Redesigning a nanobody against a DeoR/GlpR regulator from Ruania

The target was a DeoR/GlpR transcriptional regulator from Ruania, possibly a single domain of it: MTARRRNRIVDLVQRDGSVSIEELGATFGVSTVTIYRDLADLESLGMIVRQRGVVTAAGSNLQEAPARFRLGQNEPAKRAIARHAAAMVPRGSAVMLDDSTTGVLTARELREQTPLTVVTNSLLVAEEVRASAGMRLVLTGGEYEAWAEALLGPIAAGTVASLAADVCLVSVSGITDGVTYHPYAEVAAVKKAMMRASARSVALIDHTKFRRRALHEVAPLTAFDTVVTDSGTSPEVLERLREGGVSVEVAPDVG

The starting nanobody, numbered sequentially along its chain, was: DVQLQESGGGLVQAGGSLRLSCAASGSISSAIFMGWWRQAPGKEREFVARINKAGRKKLADSVKGRFTISIDSAENTLALQMNRLKPEDTAVYYCFAFSDGSYWGQGTQVTVSS

All structures and binding effects described here are computational predictions rather than laboratory measurements.

The first round tried I32W+F33Y in the binder's CDR1 loop, which rendered it far less sticky toward the target in the prediction. Ile32 had rested against the target's helical Met195 and Arg196, and Phe33 against its Pro220, Thr222 and Ala223. The variant could not be placed reliably on the target. Both substitutions added bulk, so crowding was a plausible cause. The starting sequence remained the working design.

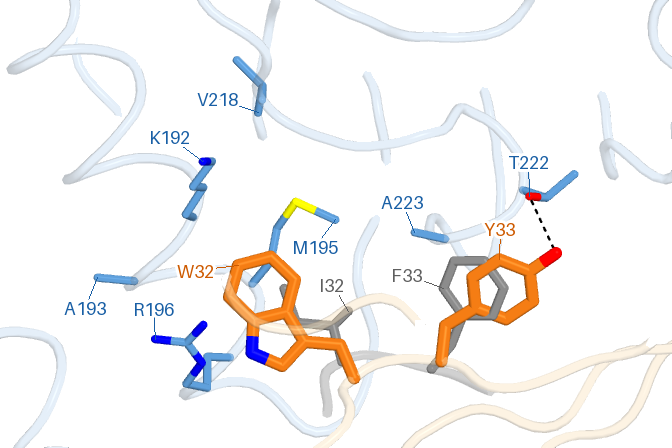
I32W+F33Y near the target's Met195, Arg196, Thr222 and Ala223, with old side chains in gray, new ones in orange and target residues in blue. Throughout, dashed lines are the polar contacts of just the one model drawn; the text follows the consensus of the predictions, so the two can differ.

In round two, the R50I+K53R+F96L variant was predicted to perform far worse than the working design. In CDR2, Arg50 had hydrogen-bonded to the target's Ser247 and the backbone of Thr222 and Gly245, while Lys53 bonded to the backbone of Arg196. Phe96, in CDR3, had leaned on the target's Pro220. No dependable binding arrangement emerged. An isoleucine side chain cannot make arginine's hydrogen bonds, though any of the substitutions could have contributed.

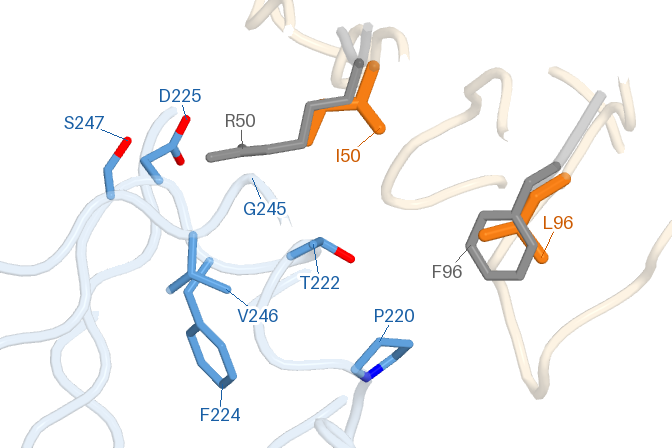
R50I+F96L beside the target's Pro220, Thr222, Gly245 and Ser247.

Carrying I32L+F33V in round three, the binder formed a stronger predicted interaction than the working design. Leu32 kept isoleucine's contacts with the target's Met195 and Arg196, while Val33 still met Thr222 and Ala223 but no longer reached Pro220. The binder's Lys53 gained a hydrogen bond to the target's Ser198 backbone, and some contacts with Thr222 and Ala199 disappeared. A smaller side chain at 33 may have let the surfaces settle together more comfortably. Both substitutions were carried forward.

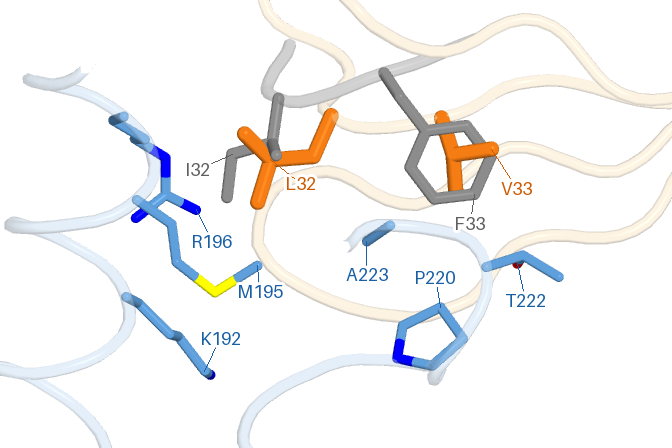
I32L+F33V with the target's Met195, Arg196, Pro220, Thr222 and Ala223.

Round four tested L32Y, and the predicted grip on the target loosened sharply. Tyr32 touched the target's Met195 and Arg196 just as leucine had, but the binder's Arg50 traded its bond to Ser247 for one to the Thr222 backbone, and Arg56 lost its packing against the target's Arg200. The large ring may have fitted poorly against the helix and shifted the rest of the binder. Leu32 stayed.

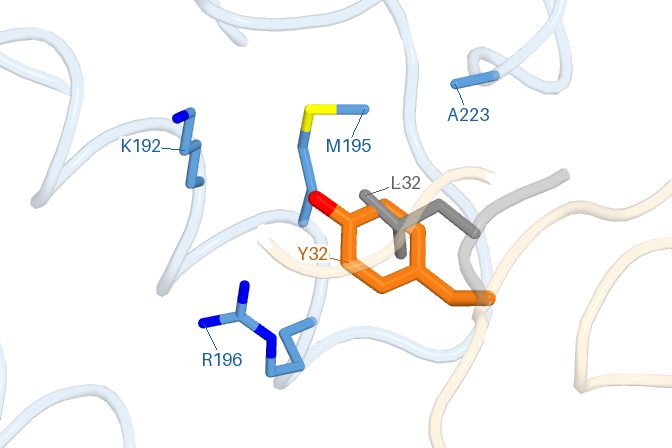
L32Y next to the target's Lys192, Met195, Arg196 and Ala223.

Taken as a whole, round five's R50D+N52H+S99R variant was expected to bind less tightly than the working design. Asp50 lost arginine's bond to the target's Ser247 and only grazed Thr222. His52 gave up asparagine's bond to the target's Asp225, instead bonding to the Thr222 backbone and lying against Ala223. In CDR3, Ser99 had bonded through its backbone to the target's Arg196, which Arg99 scarcely reached. Bringing an acid toward Asp225 and a base toward Arg196 may both have been unfavorable, and the set was dropped.

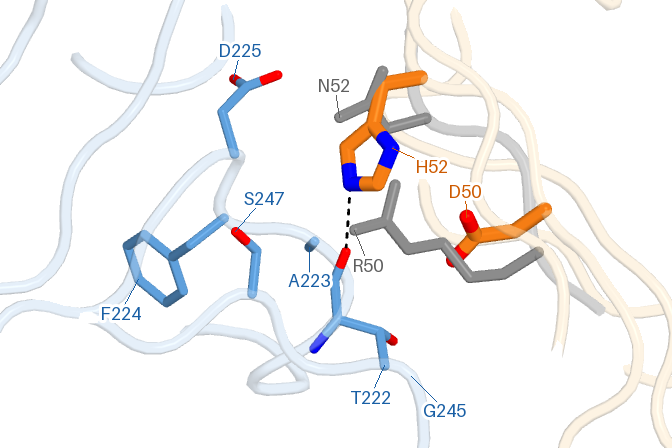
N52H+R50D near the target's Thr222, Ala223, Asp225 and Ser247.

In round six, V33F made for a much worse predicted binder. The restored phenylalanine reached the target's Pro220 again, alongside Thr222 and Ala223, and the binder's Arg50 regained its bond to the Thr222 backbone. Those added contacts did not explain the decline. Because the substitution came alone, however, it showed that valine was preferred here, perhaps because a ring was too bulky against the target's short helical stretch. Val33 was retained.

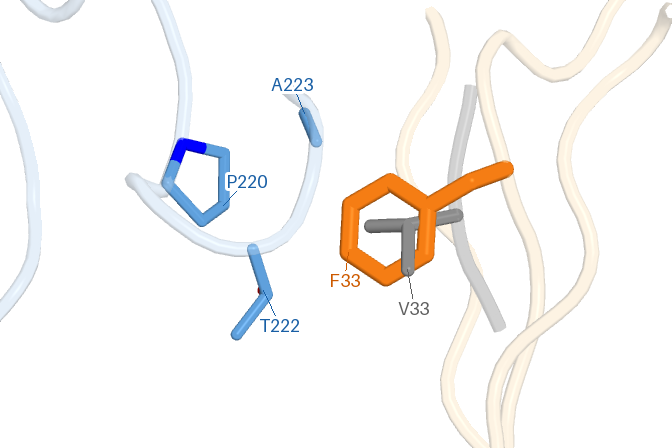
V33F facing the target's Pro220, Thr222 and Ala223.

Round seven's K58F+F96D left the modelled binder far less sticky. Lys58, in CDR2, had lain along the target's loop at Gly245 and Val246, whereas Phe58 only brushed Asp225 and Ser247. Asp96 lost phenylalanine's contact with the target's Pro220 and found no lasting partner. A charged carboxylate is a poor match for a nonpolar proline ring, which made F96D a reasonable suspect, although it was not tested alone. Neither substitution was kept.

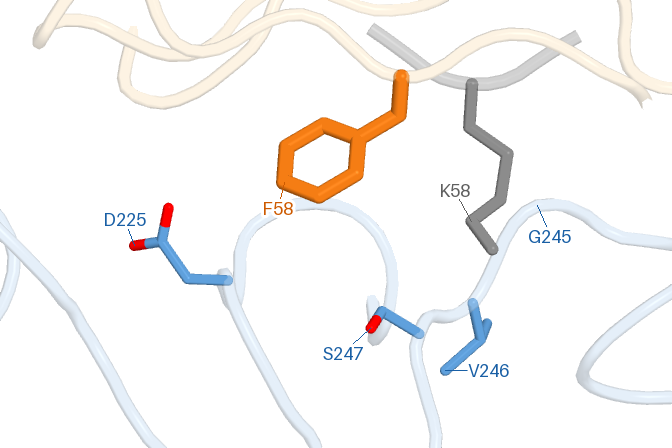
K58F beside the target's Asp225, Gly245, Val246 and Ser247.

The L32I+R50Q variant of round eight was predicted to perform on par with the working design. Ile32 preserved the contacts with the target's Met195 and Arg196. Gln50 let go of the target's Ser247 but nestled against Thr222 and bonded to its backbone, as a neutral hydrogen-bond donor can. Elsewhere, the binder's Trp37 gained contact with Thr222 while Phe96 left Pro220. Gains and losses may have cancelled, and the working design was unchanged.

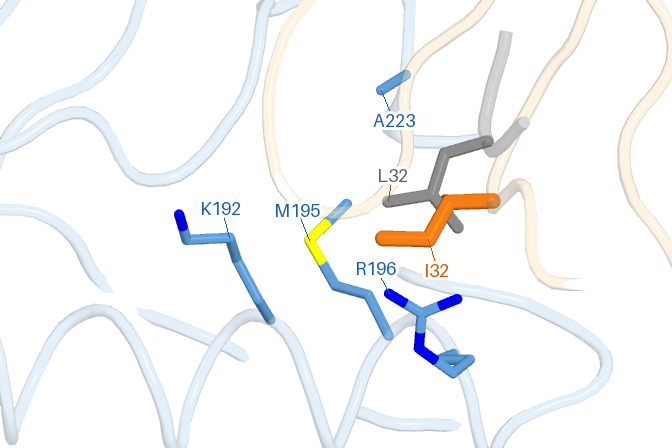
L32I alongside the target's Lys192, Met195, Arg196 and Ala223.

With R50D+F98R in round nine, the computed interaction was far weaker than the working design's. Arg50 had bonded to the target's Ser247, and Phe98, in CDR3, had covered a strand at Glu217, Ala219 and Pro220. The variant yielded no trustworthy complex. It had reversed the charge at 50 and put a charge over a largely nonpolar patch, either of which might have disrupted the fit. It was set aside.

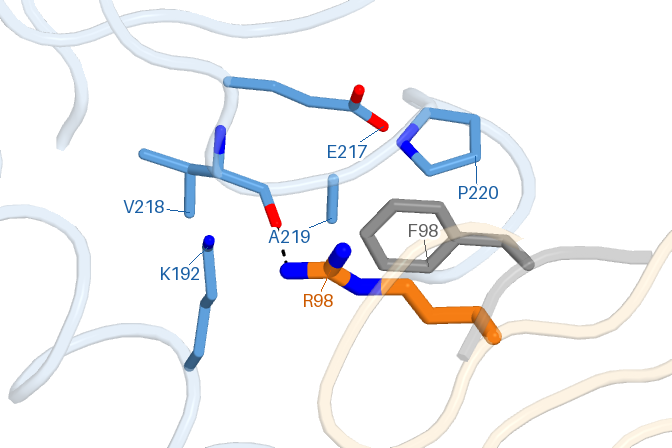
F98R near the target's Lys192, Glu217, Ala219 and Pro220.

Round ten introduced L32E+F98I, and the predicted grip slackened greatly. Leu32 had sat against the target's Met195 and Arg196, and Phe98 against the Glu217 to Pro220 strand, but the variant's position on the target was too uncertain to read new contacts. Glutamate might have paired with Arg196, yet it suits methionine poorly, and isoleucine lacks phenylalanine's broad, flat face. Both were discarded.

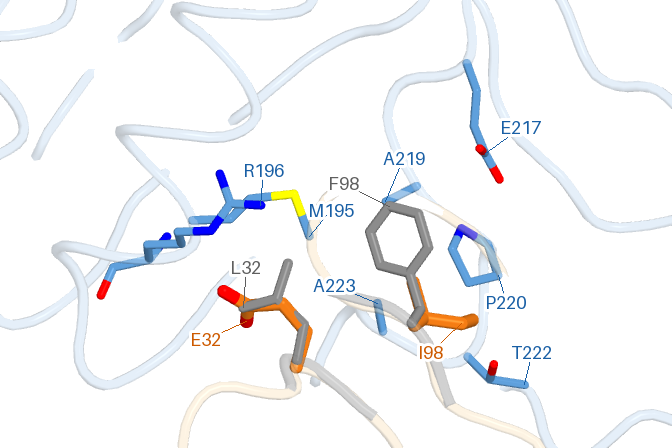
F98I+L32E, laid onto the earlier design's pose, with the target's Met195, Arg196, Ala219 and Pro220.

In round eleven, the R56Q+S102Y variant was expected to bind much less tightly than the working design. Arg56, in CDR2, had formed a salt bridge with the target's Asp225 while sitting near the like-charged Arg200. Gln56 avoided that repulsion and bonded to the Asp225 backbone, but gave up the bridge. In CDR3, Tyr102 exchanged serine's hydrogen bond to the target's Glu217 for contact with Pro220, which the binder's Phe96 lost. The missing charge pair or competition for the proline could have been responsible, and neither substitution survived.

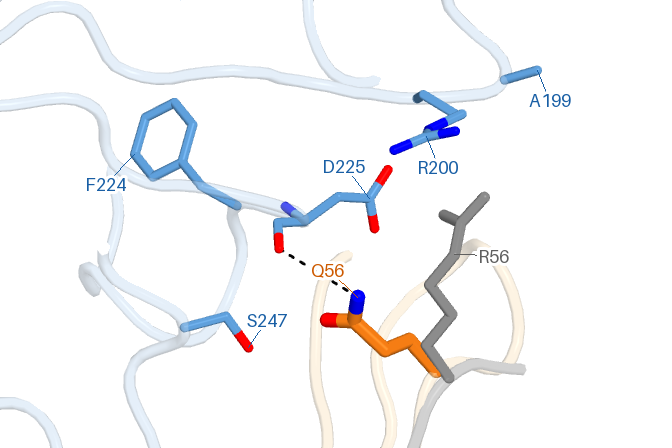
R56Q near the target's Ala199, Arg200 and Asp225.

F98P, in round twelve, made for a far poorer binder in the prediction. Of the target's Glu217, Ala219 and Pro220, all reached by phenylalanine, Pro98 touched only the last. The binder also lost the hydrogen bonds from Ser99 to Arg196 and from Ser102 to Glu217. Proline offers less surface and constrains the backbone, so it probably both uncovered the strand and reshaped CDR3. Phe98 stayed.

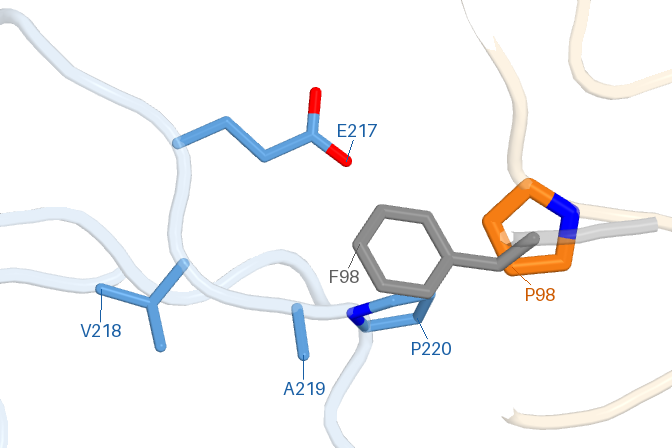
F98P over the target's Glu217, Val218, Ala219 and Pro220.

Round thirteen combined A31F+K58F+S99D, which made the modelled binder stickier. Position 31, in CDR1, had no consistent target contact before or after. Phe58 lay against the target's Gly245 and Ser247, where lysine had met Gly245 and Val246. Asp99 lost serine's backbone bond and only skimmed the target's Arg196, though its negative charge may have suited that basic helix. The binder's Arg50 switched from Ser247 to the backbone of Thr222 and Phe224. No substitution could be credited individually, and all three entered the working design.

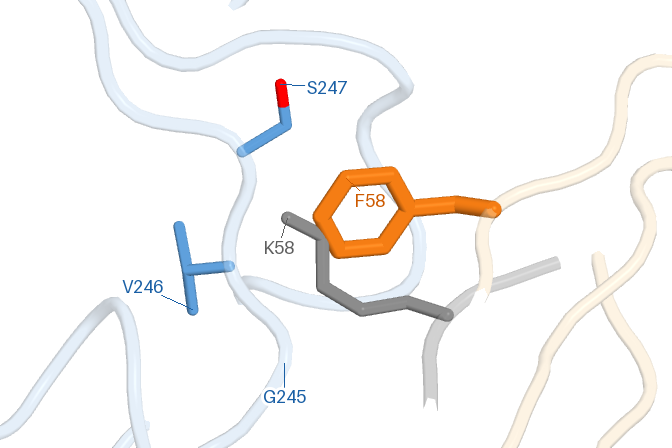
K58F against the target's Gly245, Val246 and Ser247.

In round fourteen, the L32I variant was predicted to outperform the working design. Ile32 met the same target residues as leucine, Met195 and Arg196, while the binder lost Arg50's bond to the Thr222 backbone and Asp100's salt bridge with Arg196. The contacts therefore did not account for the gain, though isoleucine's branching may have fitted the helix better. It was adopted, and its success suggested that round three's improvement had come from Val33.

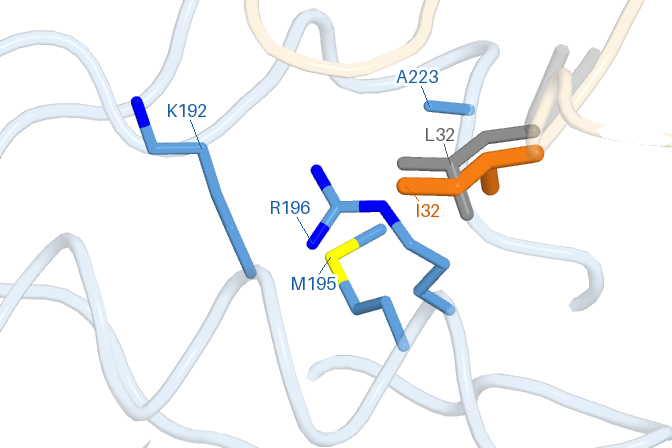
L32I with the target's Lys192, Met195, Arg196 and Ala223.

Carrying F58Y in round fifteen, the binder formed a predicted interaction that roughly matched the working design's. Tyr58 rested on the target's Gly245 and Ser247 as phenylalanine had, and the binder's Arg50 recovered its bond to the Thr222 backbone. The added hydroxyl made no hydrogen bond to the target, so the shared ring was presumably what mattered. Phe58 remained.

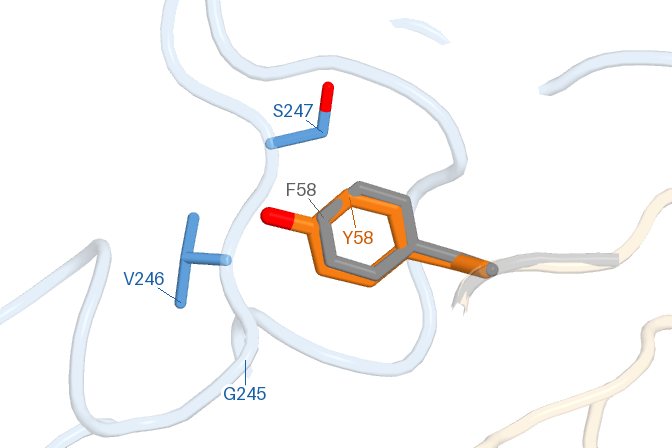
F58Y beside the target's Gly245, Val246 and Ser247.

With I28V+A54G in round sixteen, the predicted grip tightened. Position 28, in CDR1, had no persistent target contact in either form. In CDR2, Ala54 had pressed against the target's Ala199, which Gly54 hardly met. The binder's Asn52 moved from Ala199 and Asp225 to the Thr222 backbone, Arg50 also bonded there, and Ile32 reached Ala223. Glycine's small size and flexibility may have let the loop reseat, although a contribution from Val28 could not be excluded. Both were carried forward.

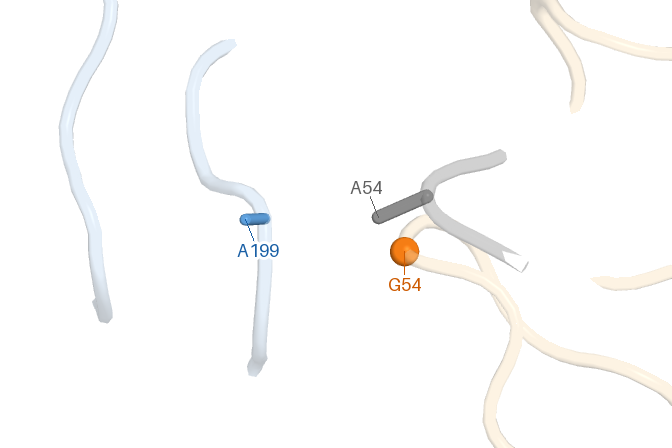
A54G next to the target's Ala199.

Round seventeen's R50L+F98Y+D99E variant was expected to bind far less tightly than the working design. Tyr98 kept the contacts with the target's Ala219, Pro220 and Ala223 and added a bond to the Val218 backbone, while Glu99 reached far enough to form a salt bridge with Arg196. Leu50, however, merely touched the target's Thr222 and Gly245, forfeiting arginine's bonds to their backbone and that of Phe224. The binder's Asn52 lost its backbone partners too. These losses probably outweighed the gains, and the set was rejected.

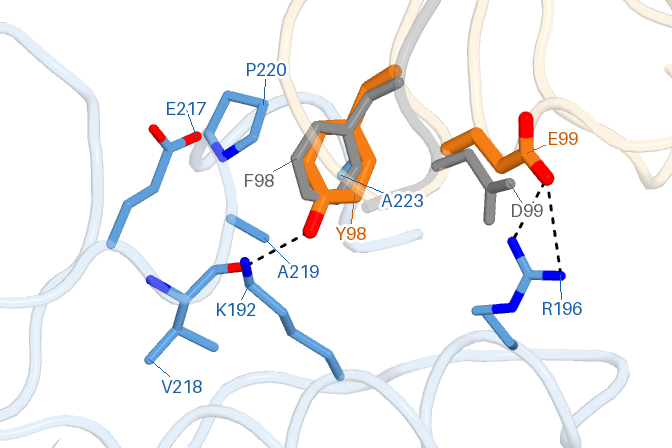
F98Y+D99E near the target's Arg196, Val218, Ala219 and Pro220.

The best design overall came from round sixteen. It differed from the start by I28V+A31F+F33V+A54G+K58F+S99D, had a confidently modelled interface and was predicted to bind far better. Its sequence was: DVQLQESGGGLVQAGGSLRLSCAASGSVSSFIVMGWWRQAPGKEREFVARINKGGRKFLADSVKGRFTISIDSAENTLALQMNRLKPEDTAVYYCFAFDDGSYWGQGTQVTVSS

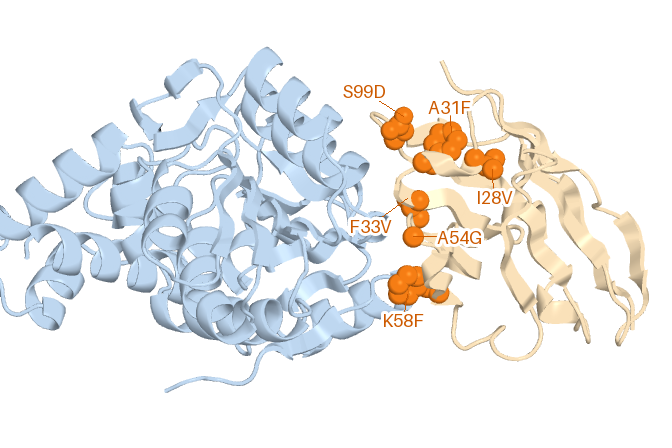
The final complex, with the target in pale blue, the binder in pale orange and side chains that differ from the start as orange spheres.

For this target, the predictions favored compact, branched nonpolar side chains in CDR1: isoleucine at 32 against the target's Met195 and Arg196, and valine at 33 against Ala223. An aromatic ring at either position was costly. In CDR3, they favored keeping Phe98 over the target's Ala219 and Pro220, with Phe96 alongside. Proline at 98 was harmful on its own, and variants with a charge at 96 or 98 fared badly. The binder's Asp100 supplied an acidic partner for the target's Lys192 and Arg196.

In CDR2, the predictions favored hydrogen-bond donors at 50 and 52, such as arginine and asparagine, facing the target's backbone around Thr222 to Phe224. Glutamine at 50 appeared tolerable, whereas every variant with an acidic or aliphatic residue there did worse, always in combination with other substitutions. Lys53 bonded to the target's Arg196 backbone, Arg56 sat against Asp225, and phenylalanine or tyrosine served equally at 58 beside Ser247. The framework's Trp37 and Phe47, never varied, covered the target's Thr222, Gly244 and Gly245. Overall, the predictions favored a close fit with backbone hydrogen bonds preserved, and argued against adding bulk in CDR1 simply to touch more of the target.